The starting design is a 72-residue minibinder built around two helices and directed at a corrinoid adenosyltransferase from Bacteria candidate phyla. How it sits on this target is uncertain, because modelling finds no reliable placement for it. Every structure and binding outcome here comes from computation rather than experiment.

Target sequence: MTSIVTKTGDAGMTGIIGGKRLSKTNPCFHACGTVDELNALIGVTLAEEHVPLHIREQLECTQHLLFQIGADLATPLESGFTLERMRPSQIEIVEEWICTLEESLPPITYFILPSGSRPGALLHQARTICRRAERWVVAFSQEENINKYIQIYLNRFSDYLFLAARKVNMENTALEMRALFSSS

Starting binder sequence: SLEERLEELDKQYDEALELYKEYAKKVREEGGSGEAAQVYYKIMAALTYKMFALMREWYQVAEELEEEEDSQ

The predicted pose of the binder on its target:
């Protein structure tokens, strides 16, 4: 079995549990860093006053899970270290959130601009970062055997973020601007 | 035993998850808004934090079990 090993020190590397370290350009650090960036943006969103209570609670819960995901990513399955890993039940939870939001939103058949109220726009931004995090997790999974549920969760969570942004905009009476291009 | 504690913690976690799903359904039945839905959302939030606490305790027990096995 081969583990990815990098040197760390004053270069600002975050360690991988188990004594193995990676360079800042390794997909692991990109995945972890982008998950950390996503978590920080959720924190910015939560600083806004006009986030509906149930979405606020969902985002607060998510921040704990994203912290757990960061540690999970840093500890590939073959490292031999035991830690709390992302569970498939967390995917089930976000799927319930998606279901509830979809039922409360009018369907759309067109693209919308990622804008609106301040918290709605922040959630649209969070979705783009979540999608980038997922791409880095996929790249990392090609190099190490990591928890497969992380990628699935990030995919679902990006869908949640889109719906949550729409819901926040609707509850703040913000316009959902239709993208101006279309065929025919 | 510590193994029995892990099984009990898993059971409590699954029960909390199932109850969470039941309240999520109640929220949808209420149209996602109103005073009843607000109560259900608060219950769901509490269940989420309970599940986090159960996961943390499960991990602590698993570590104790691993240490016990290593000392034998």
């Amino acid at each position: 079995m081969t583990s990815i090993v990098t040197k760390t020190g004053d270069a600002g590397m975050t360690g991988i549990i188990g004594g193995k370290r990676l360079s800042k350009t390794n997909p692991c650090f990109h995945a972890c860093g982008t998950v950390d960036e996503l978590n920080a943006l959720i924190g910015v969103t939560l600083a806004e006053e006009h986030v509906p209570l149930h979405i606020r609670e969902q985002l607060e819960c998510t921040q704990h899970l994203l912290f757990q995901i960061g540690a999970d990513l840093a500890t590939p399955l073959e490292s031999g270290f035991t830690l709390e890993r992302m569970r498939p039940s967390q995917i089930e939870i976000v799927e319930e959130w998606i279901c509830t939001l979809e039922e409360s939103l009018p369907p759309i058949t067109y693209f919308i601009l990622p804008s609106g109220s301040r918290p709605g726009a922040l959630l649209h931004q969070a979705r783009t970062i979540c999608r980038r995090a997922e791409r880095w997790v996929v790249a990392f999974s090609q190099e190490e055997n990591i928890n497969k549920y992380i990628q699935i969760y990030l995919n679902r969570f990006s869908d949640y973020l889109f719906l949550a942004a729409r819901k926040v905009n609707m509850e703040n009476t913000a316009l959902e601007m239709r993208a101006l291009f279309s065929s025919s | 035993s510590l193994e029995e504690r892990l099984e009990e913690l898993d059971k409590q976690y699954d029960e909390a998850l199932e109850l969470y799903k039941e309240y999520a359904k109640k929220v949808r039945e209420e149209g996602g808004s109103g005073e009843a839905a607000q109560v259900y959302y608060k219950i769901m939030a509490a269940l989420t934090y309970k599940m986090f606490a159960l996961m943390r305790e499960w991990y602590q027990v698993a570590e104790e079990l691993e240490e016990e096995e290593d000392s034998q």

## Trial 1: Lys21→Ser

The first replacement, Lys21→Ser in the binder's first helix, is predicted to hurt binding. It trades a long, positively charged side chain for a short, neutral one. Neither version settles convincingly on the target, so no contact explains the decline, and the starting design is kept.

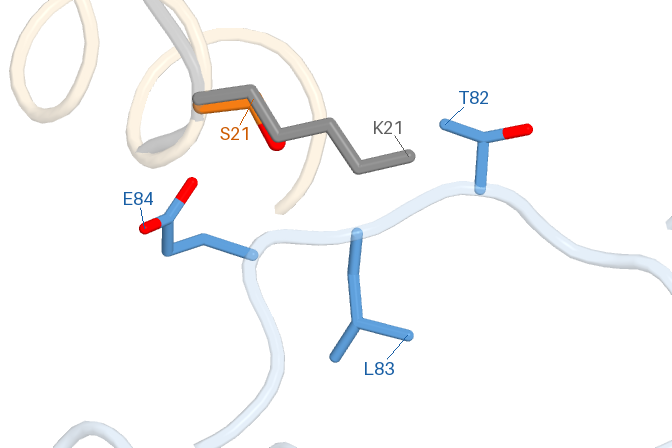
Lys21→Ser near target Thr82, Leu83 and Glu84, with the old binder laid onto the new pose, the old side chain gray, the new one orange and target residues blue. Each close-up shows one of several predicted models, with close polar atoms joined by dashes; the text follows the consensus of the predictions, so the two can differ.

## Trial 2: Tyr41→Arg

The Tyr41→Arg mutant is expected to bind less avidly than the starting design. A flexible, charged side chain replaces an aromatic ring in the second helix. The placement remains uncertain, leaving the cause unknown, and Tyr41 stays.

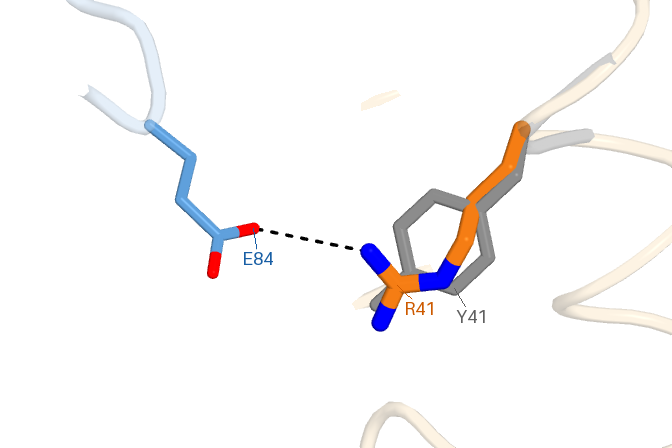
Tyr41→Arg near target Glu84, with the old binder superimposed on the new pose.

## Trial 3: Arg28→Asn

Arg28→Asn is a predicted loss for binding. Asparagine can still form hydrogen bonds from this site in the first helix, but lacks arginine's reach and charge. With no dependable pose to interpret, the replacement is dropped unexplained.

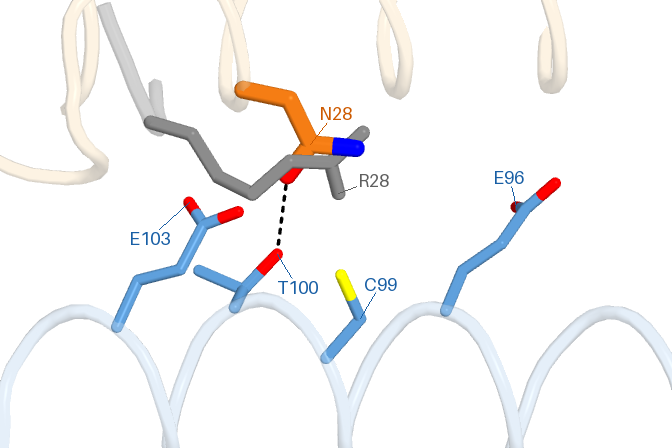
Arg28→Asn with target Glu96, Cys99, Thr100 and Glu103.

## Trial 4: Arg28→Ser

Modelled binding after Arg28→Ser is worse than that of the starting design. The pose is again unresolved. Both short, neutral substitutes fall behind, which suggests that length or positive charge matters here, and Arg28 is retained.

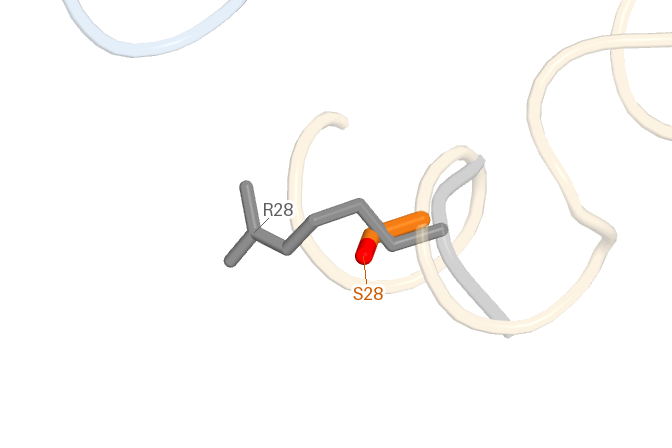
Arg28→Ser, with the old binder laid onto the new pose and no target residue close enough to draw.

## Trial 5: Ala45→Thr

Ala45→Thr, in the second helix, is predicted to help binding greatly. The binder now adopts a credible pose, in which Thr45 lies against target Glu57 and hydrogen-bonds to it. Alanine has no hydroxyl to offer that carboxylate, so the new bond plausibly helps fix the helix in place. This becomes the best design so far.

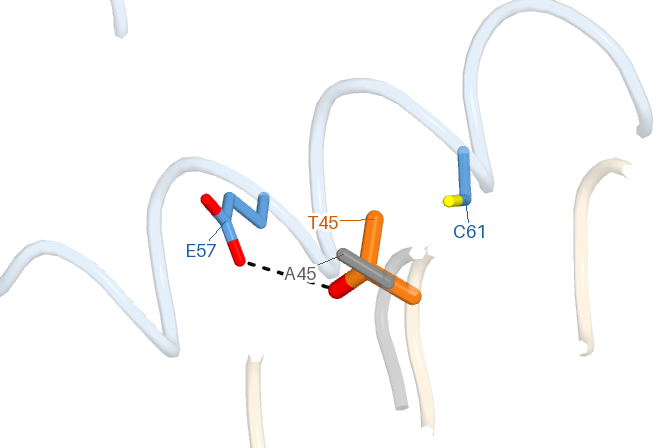
Ala45→Thr with target Glu57 and Cys61.

## Trial 6: Arg56→Tyr

The Arg56→Tyr mutant is expected to bind far less avidly than the best design so far. From the second helix, Arg56 rests against Glu84 in a target loop and forms a salt bridge with it, whereas tyrosine only grazes that residue. Exchanging a complementary charge for a stiff, neutral ring probably accounts for the loss. Arg56 stays.

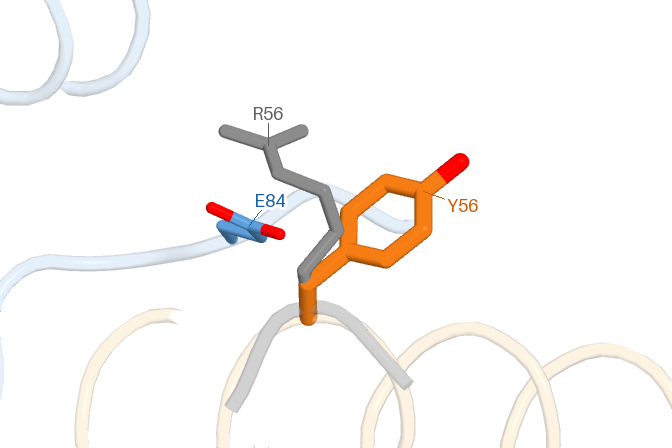
Arg56→Tyr with target Glu84.

## Trial 7: Met55→Ser

Met55→Ser is a computed gain for binding. Methionine, in the second helix, simply leans on target Arg87. Serine keeps that contact and adds hydrogen bonds to Glu84 and Arg87, suggesting that this charged loop is better served by a small hydroxyl than by a long nonpolar chain. Ser55 is carried forward alongside Thr45.

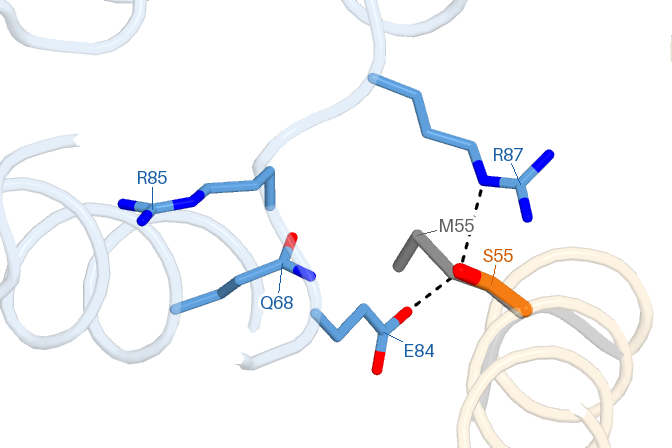
Met55→Ser with target Gln68, Glu84, Arg85 and Arg87.

## Trial 8: Arg56→Val

Predicted binding after Arg56→Val is worse than that of the best design so far. With Ser55 present, Arg56 only brushes target Glu84, and valine does the same, so the contacts do not explain the decline. A branched, nonpolar residue may be ill suited to a helical site beside an acidic group. The replacement is discarded.

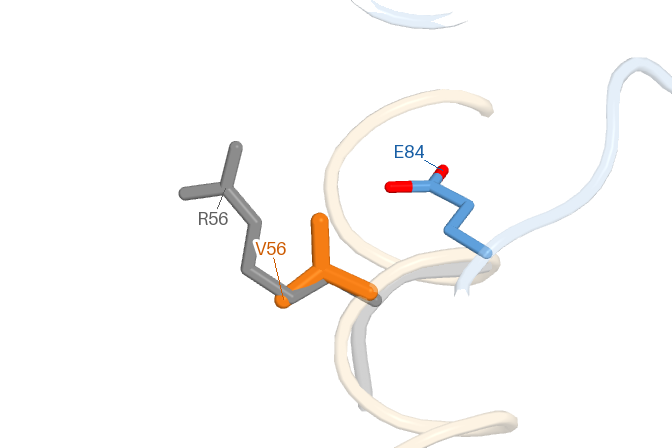
Arg56→Val with target Glu84.

## Trial 9: Thr48→Val

Thr48→Val, in the second helix, is predicted to leave binding essentially unchanged. Both residues sit against target Cys61, and elsewhere binder Tyr20 gains contact with target Glu96. Valine has much the same shape as threonine but no hydroxyl, so fit seems to matter more here than polarity. The design keeps Thr48.

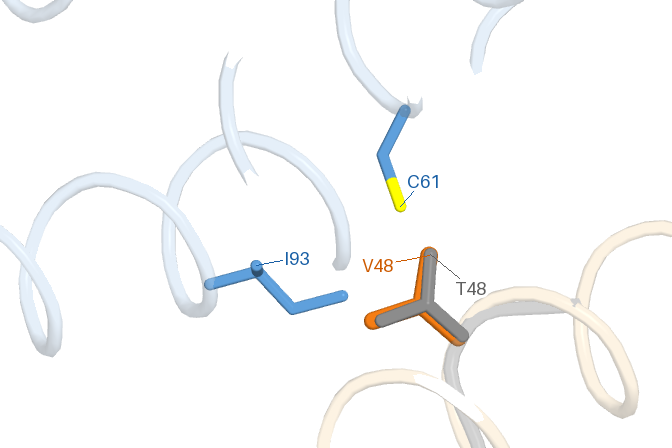
Thr48→Val with target Cys61 and Ile93.

## Trial 10: Tyr13→Asp

The Tyr13→Asp mutant is expected to bind about as well as the best design so far. Tyr13, in the first helix, lies against target Arg87 and Ser89 and hydrogen-bonds to the latter, while aspartate hardly reaches either. Binder Ser55 also loses its hydrogen bond to Arg87.

However, binder Asp10 gains a salt bridge with Arg87, binder Leu17 shifts from target Ile93 to Glu92, and binder Tyr20 meets target Glu96. These gains may offset the losses. Tyr13 is retained.

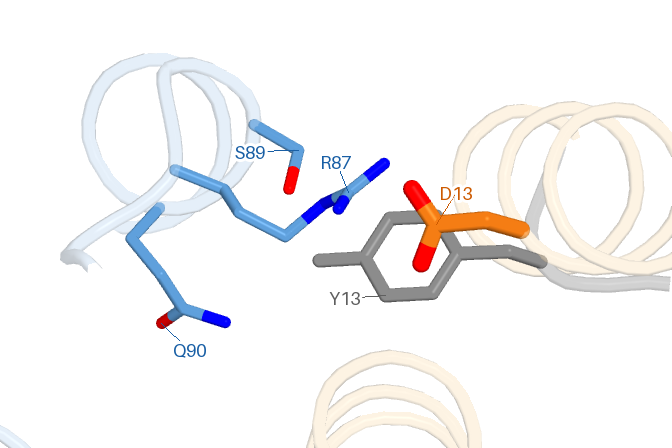
Tyr13→Asp with target Arg87, Ser89 and Gln90.

## Trial 11: Tyr59→Trp

Tyr59→Trp is binding-neutral in the prediction. Tyrosine, in the second helix, covers target Leu83 and Glu84, and the larger indole extends to Thr82 and Arg85 as well. Meanwhile, binder Thr45 loses its close fit against target Glu57. Broader coverage of the loop brings no net benefit, and Tyr59 stays.

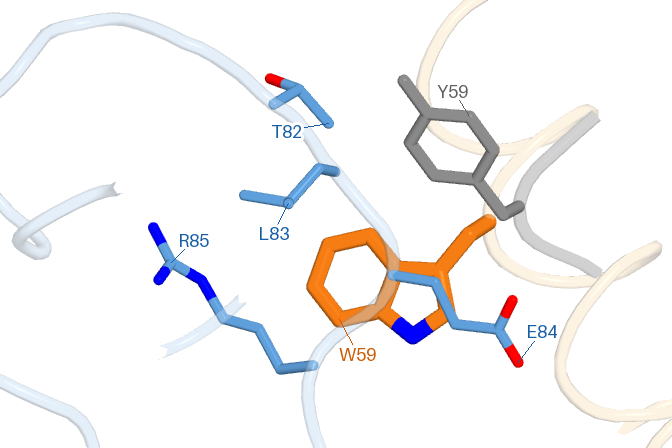
Tyr59→Trp with target Thr82, Leu83, Glu84 and Arg85.

## Trial 12: Ser55→Leu

Computed binding after Ser55→Leu is far worse than that of the best design so far. Leucine still touches target Arg87, but its side chain cannot replace serine's hydrogen bonds to Glu84 and Arg87. Binder Tyr13 also loses its contact with Arg87, although binder Phe52 gains one with target Leu65. Like methionine, leucine seems too bulky and nonpolar for this loop, and Ser55 is kept.

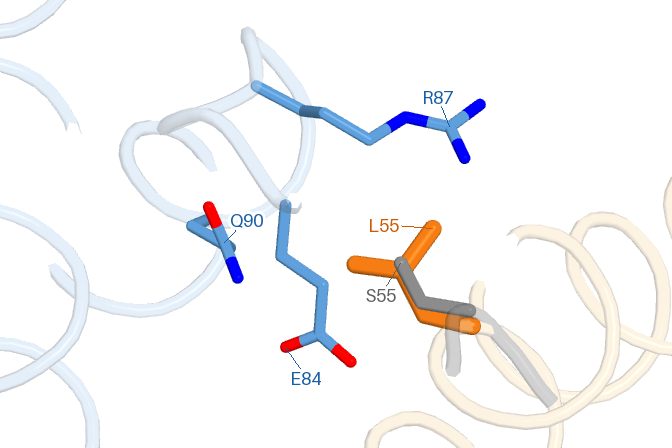
Ser55→Leu with target Glu84, Arg87 and Gln90.

## Trial 13: Arg56→Gln

Arg56→Gln is predicted to make little difference to binding. Either side chain makes only glancing contact with target Glu84, so positive charge appears dispensable once Ser55 is present. Glutamine shares arginine's flexible, polar character, which may be why it is tolerated where valine and tyrosine are not. Arg56 remains.

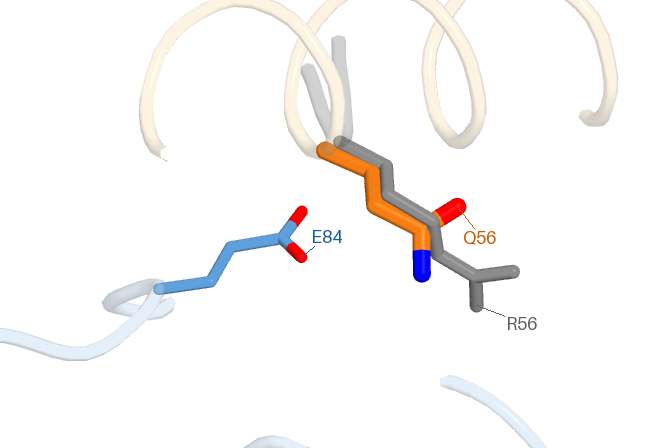
Arg56→Gln with target Glu84.

## Trial 14: Tyr20→Phe

The Tyr20→Phe mutant is expected to bind more avidly than the best design so far. Removing the hydroxyl from this first-helix residue forfeits a hydrogen bond to target Trp97, but the ring stays against Ile93 and now meets Glu96 too. Binder Val27 and Tyr41 both come to rest on target Thr100, with Tyr41 hydrogen-bonding to it. In exchange, binder Leu17 leaves Ile93, and binder Arg28 loses its hydrogen bond to Thr100 and its salt bridge with Glu103.

The plain ring may let the binder settle more favorably along this target helix, though no single contact can be credited. Phe20 is carried forward with Thr45 and Ser55.

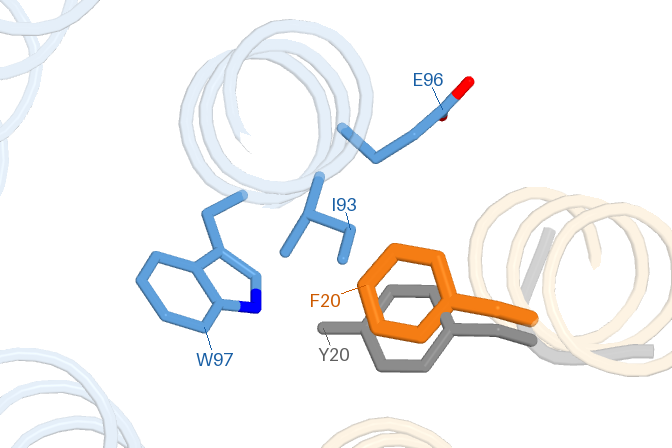
Tyr20→Phe with target Ile93, Glu96 and Trp97.

## Trial 15: Tyr59→Phe

Tyr59→Phe is neutral for predicted binding. Phenylalanine preserves the contacts with target Leu83 and Glu84 and adds Thr82, while binder Glu66 loses its hydrogen bond to Thr82. Taken with the tryptophan result, this suggests that different aromatic rings serve equally well against the loop. Tyr59 is left in place.

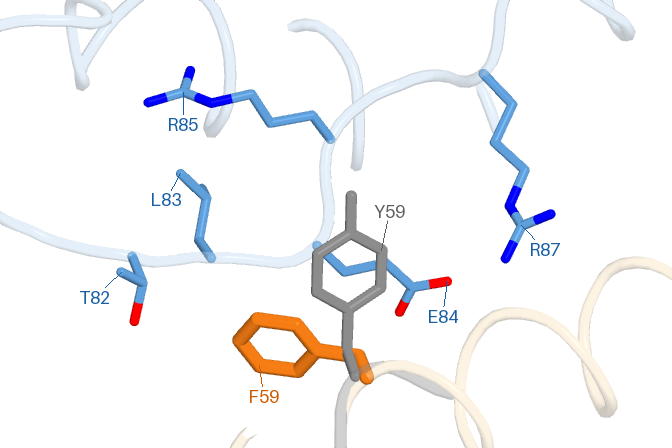
Tyr59→Phe with target Thr82, Leu83, Glu84, Arg85 and Arg87.

## Trial 16: Tyr13→Trp

Modelled binding after Tyr13→Trp is worse than that of the best design so far. Tryptophan reproduces tyrosine's contacts with target Arg87 and Ser89, including the hydrogen bond to Ser89, and binder Asp10 gains a salt bridge with Arg87. Binder Ser55, however, loses both its hydrogen bond and its close contact with Arg87.

Aspartate at position 13 breaks the same bond without an overall penalty, so the bond alone is an unlikely explanation. The larger ring may instead crowd Arg87 away from the serine altogether. Tyr13 stays.

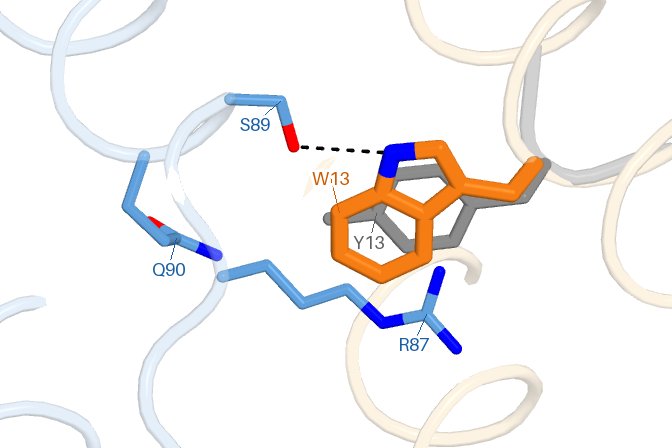
Tyr13→Trp with target Arg87, Ser89 and Gln90.

## The resulting design

The best design overall carries Tyr20→Phe, Ala45→Thr and Met55→Ser. It is predicted to bind far better than the starting design, with a confidently modelled interface.

Final binder sequence: SLEERLEELDKQYDEALELFKEYAKKVREEGGSGEAAQVYYKIMTALTYKMFALSREWYQVAEELEEEEDSQ

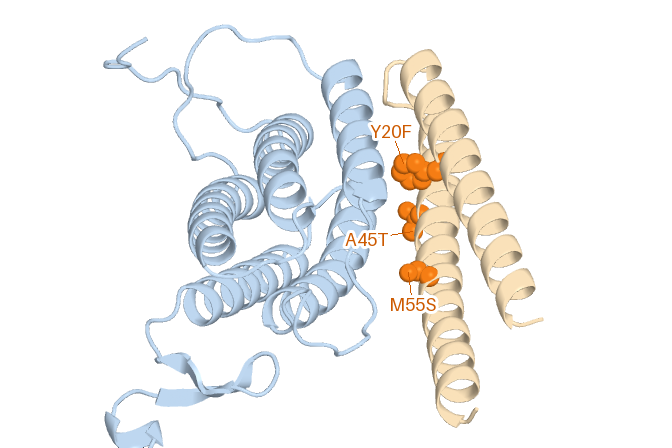
The whole final complex, with the target pale blue, the binder pale orange and the side chains that differ from the start shown as orange spheres.

## What the target wants from a binder

The predictions favor a binder that spans two target helices and the loop from Thr82 to Arg87. Along the target helix bearing Glu57, they favor a hydroxyl at binder position 45 to engage that carboxylate, which binder Lys42 also meets in a salt bridge. Binder Thr48, Tyr49 and Phe52 surround target Cys61, and position 48 accepts either threonine or valine.

Along the other target helix, phenylalanine is preferred to tyrosine at binder position 20, which joins binder Met51 against target Ile93. Binder Lys21 and Arg28 form salt bridges with target Glu92 and Glu96 respectively, while binder Tyr41 hydrogen-bonds to target Thr100. Shortening these basic residues or replacing the tyrosine with arginine is disfavored, although that evidence predates a reliable pose.

At the loop, the predictions favor a small hydrogen-bonding residue at binder position 55, facing target Glu84 and Arg87. Binder position 56 suits a flexible polar side chain, position 59 accepts each aromatic ring tried, and position 13 takes tyrosine or aspartate. The choices to avoid are bulky nonpolar residues at 55, tyrosine or valine at 56, and tryptophan at 13.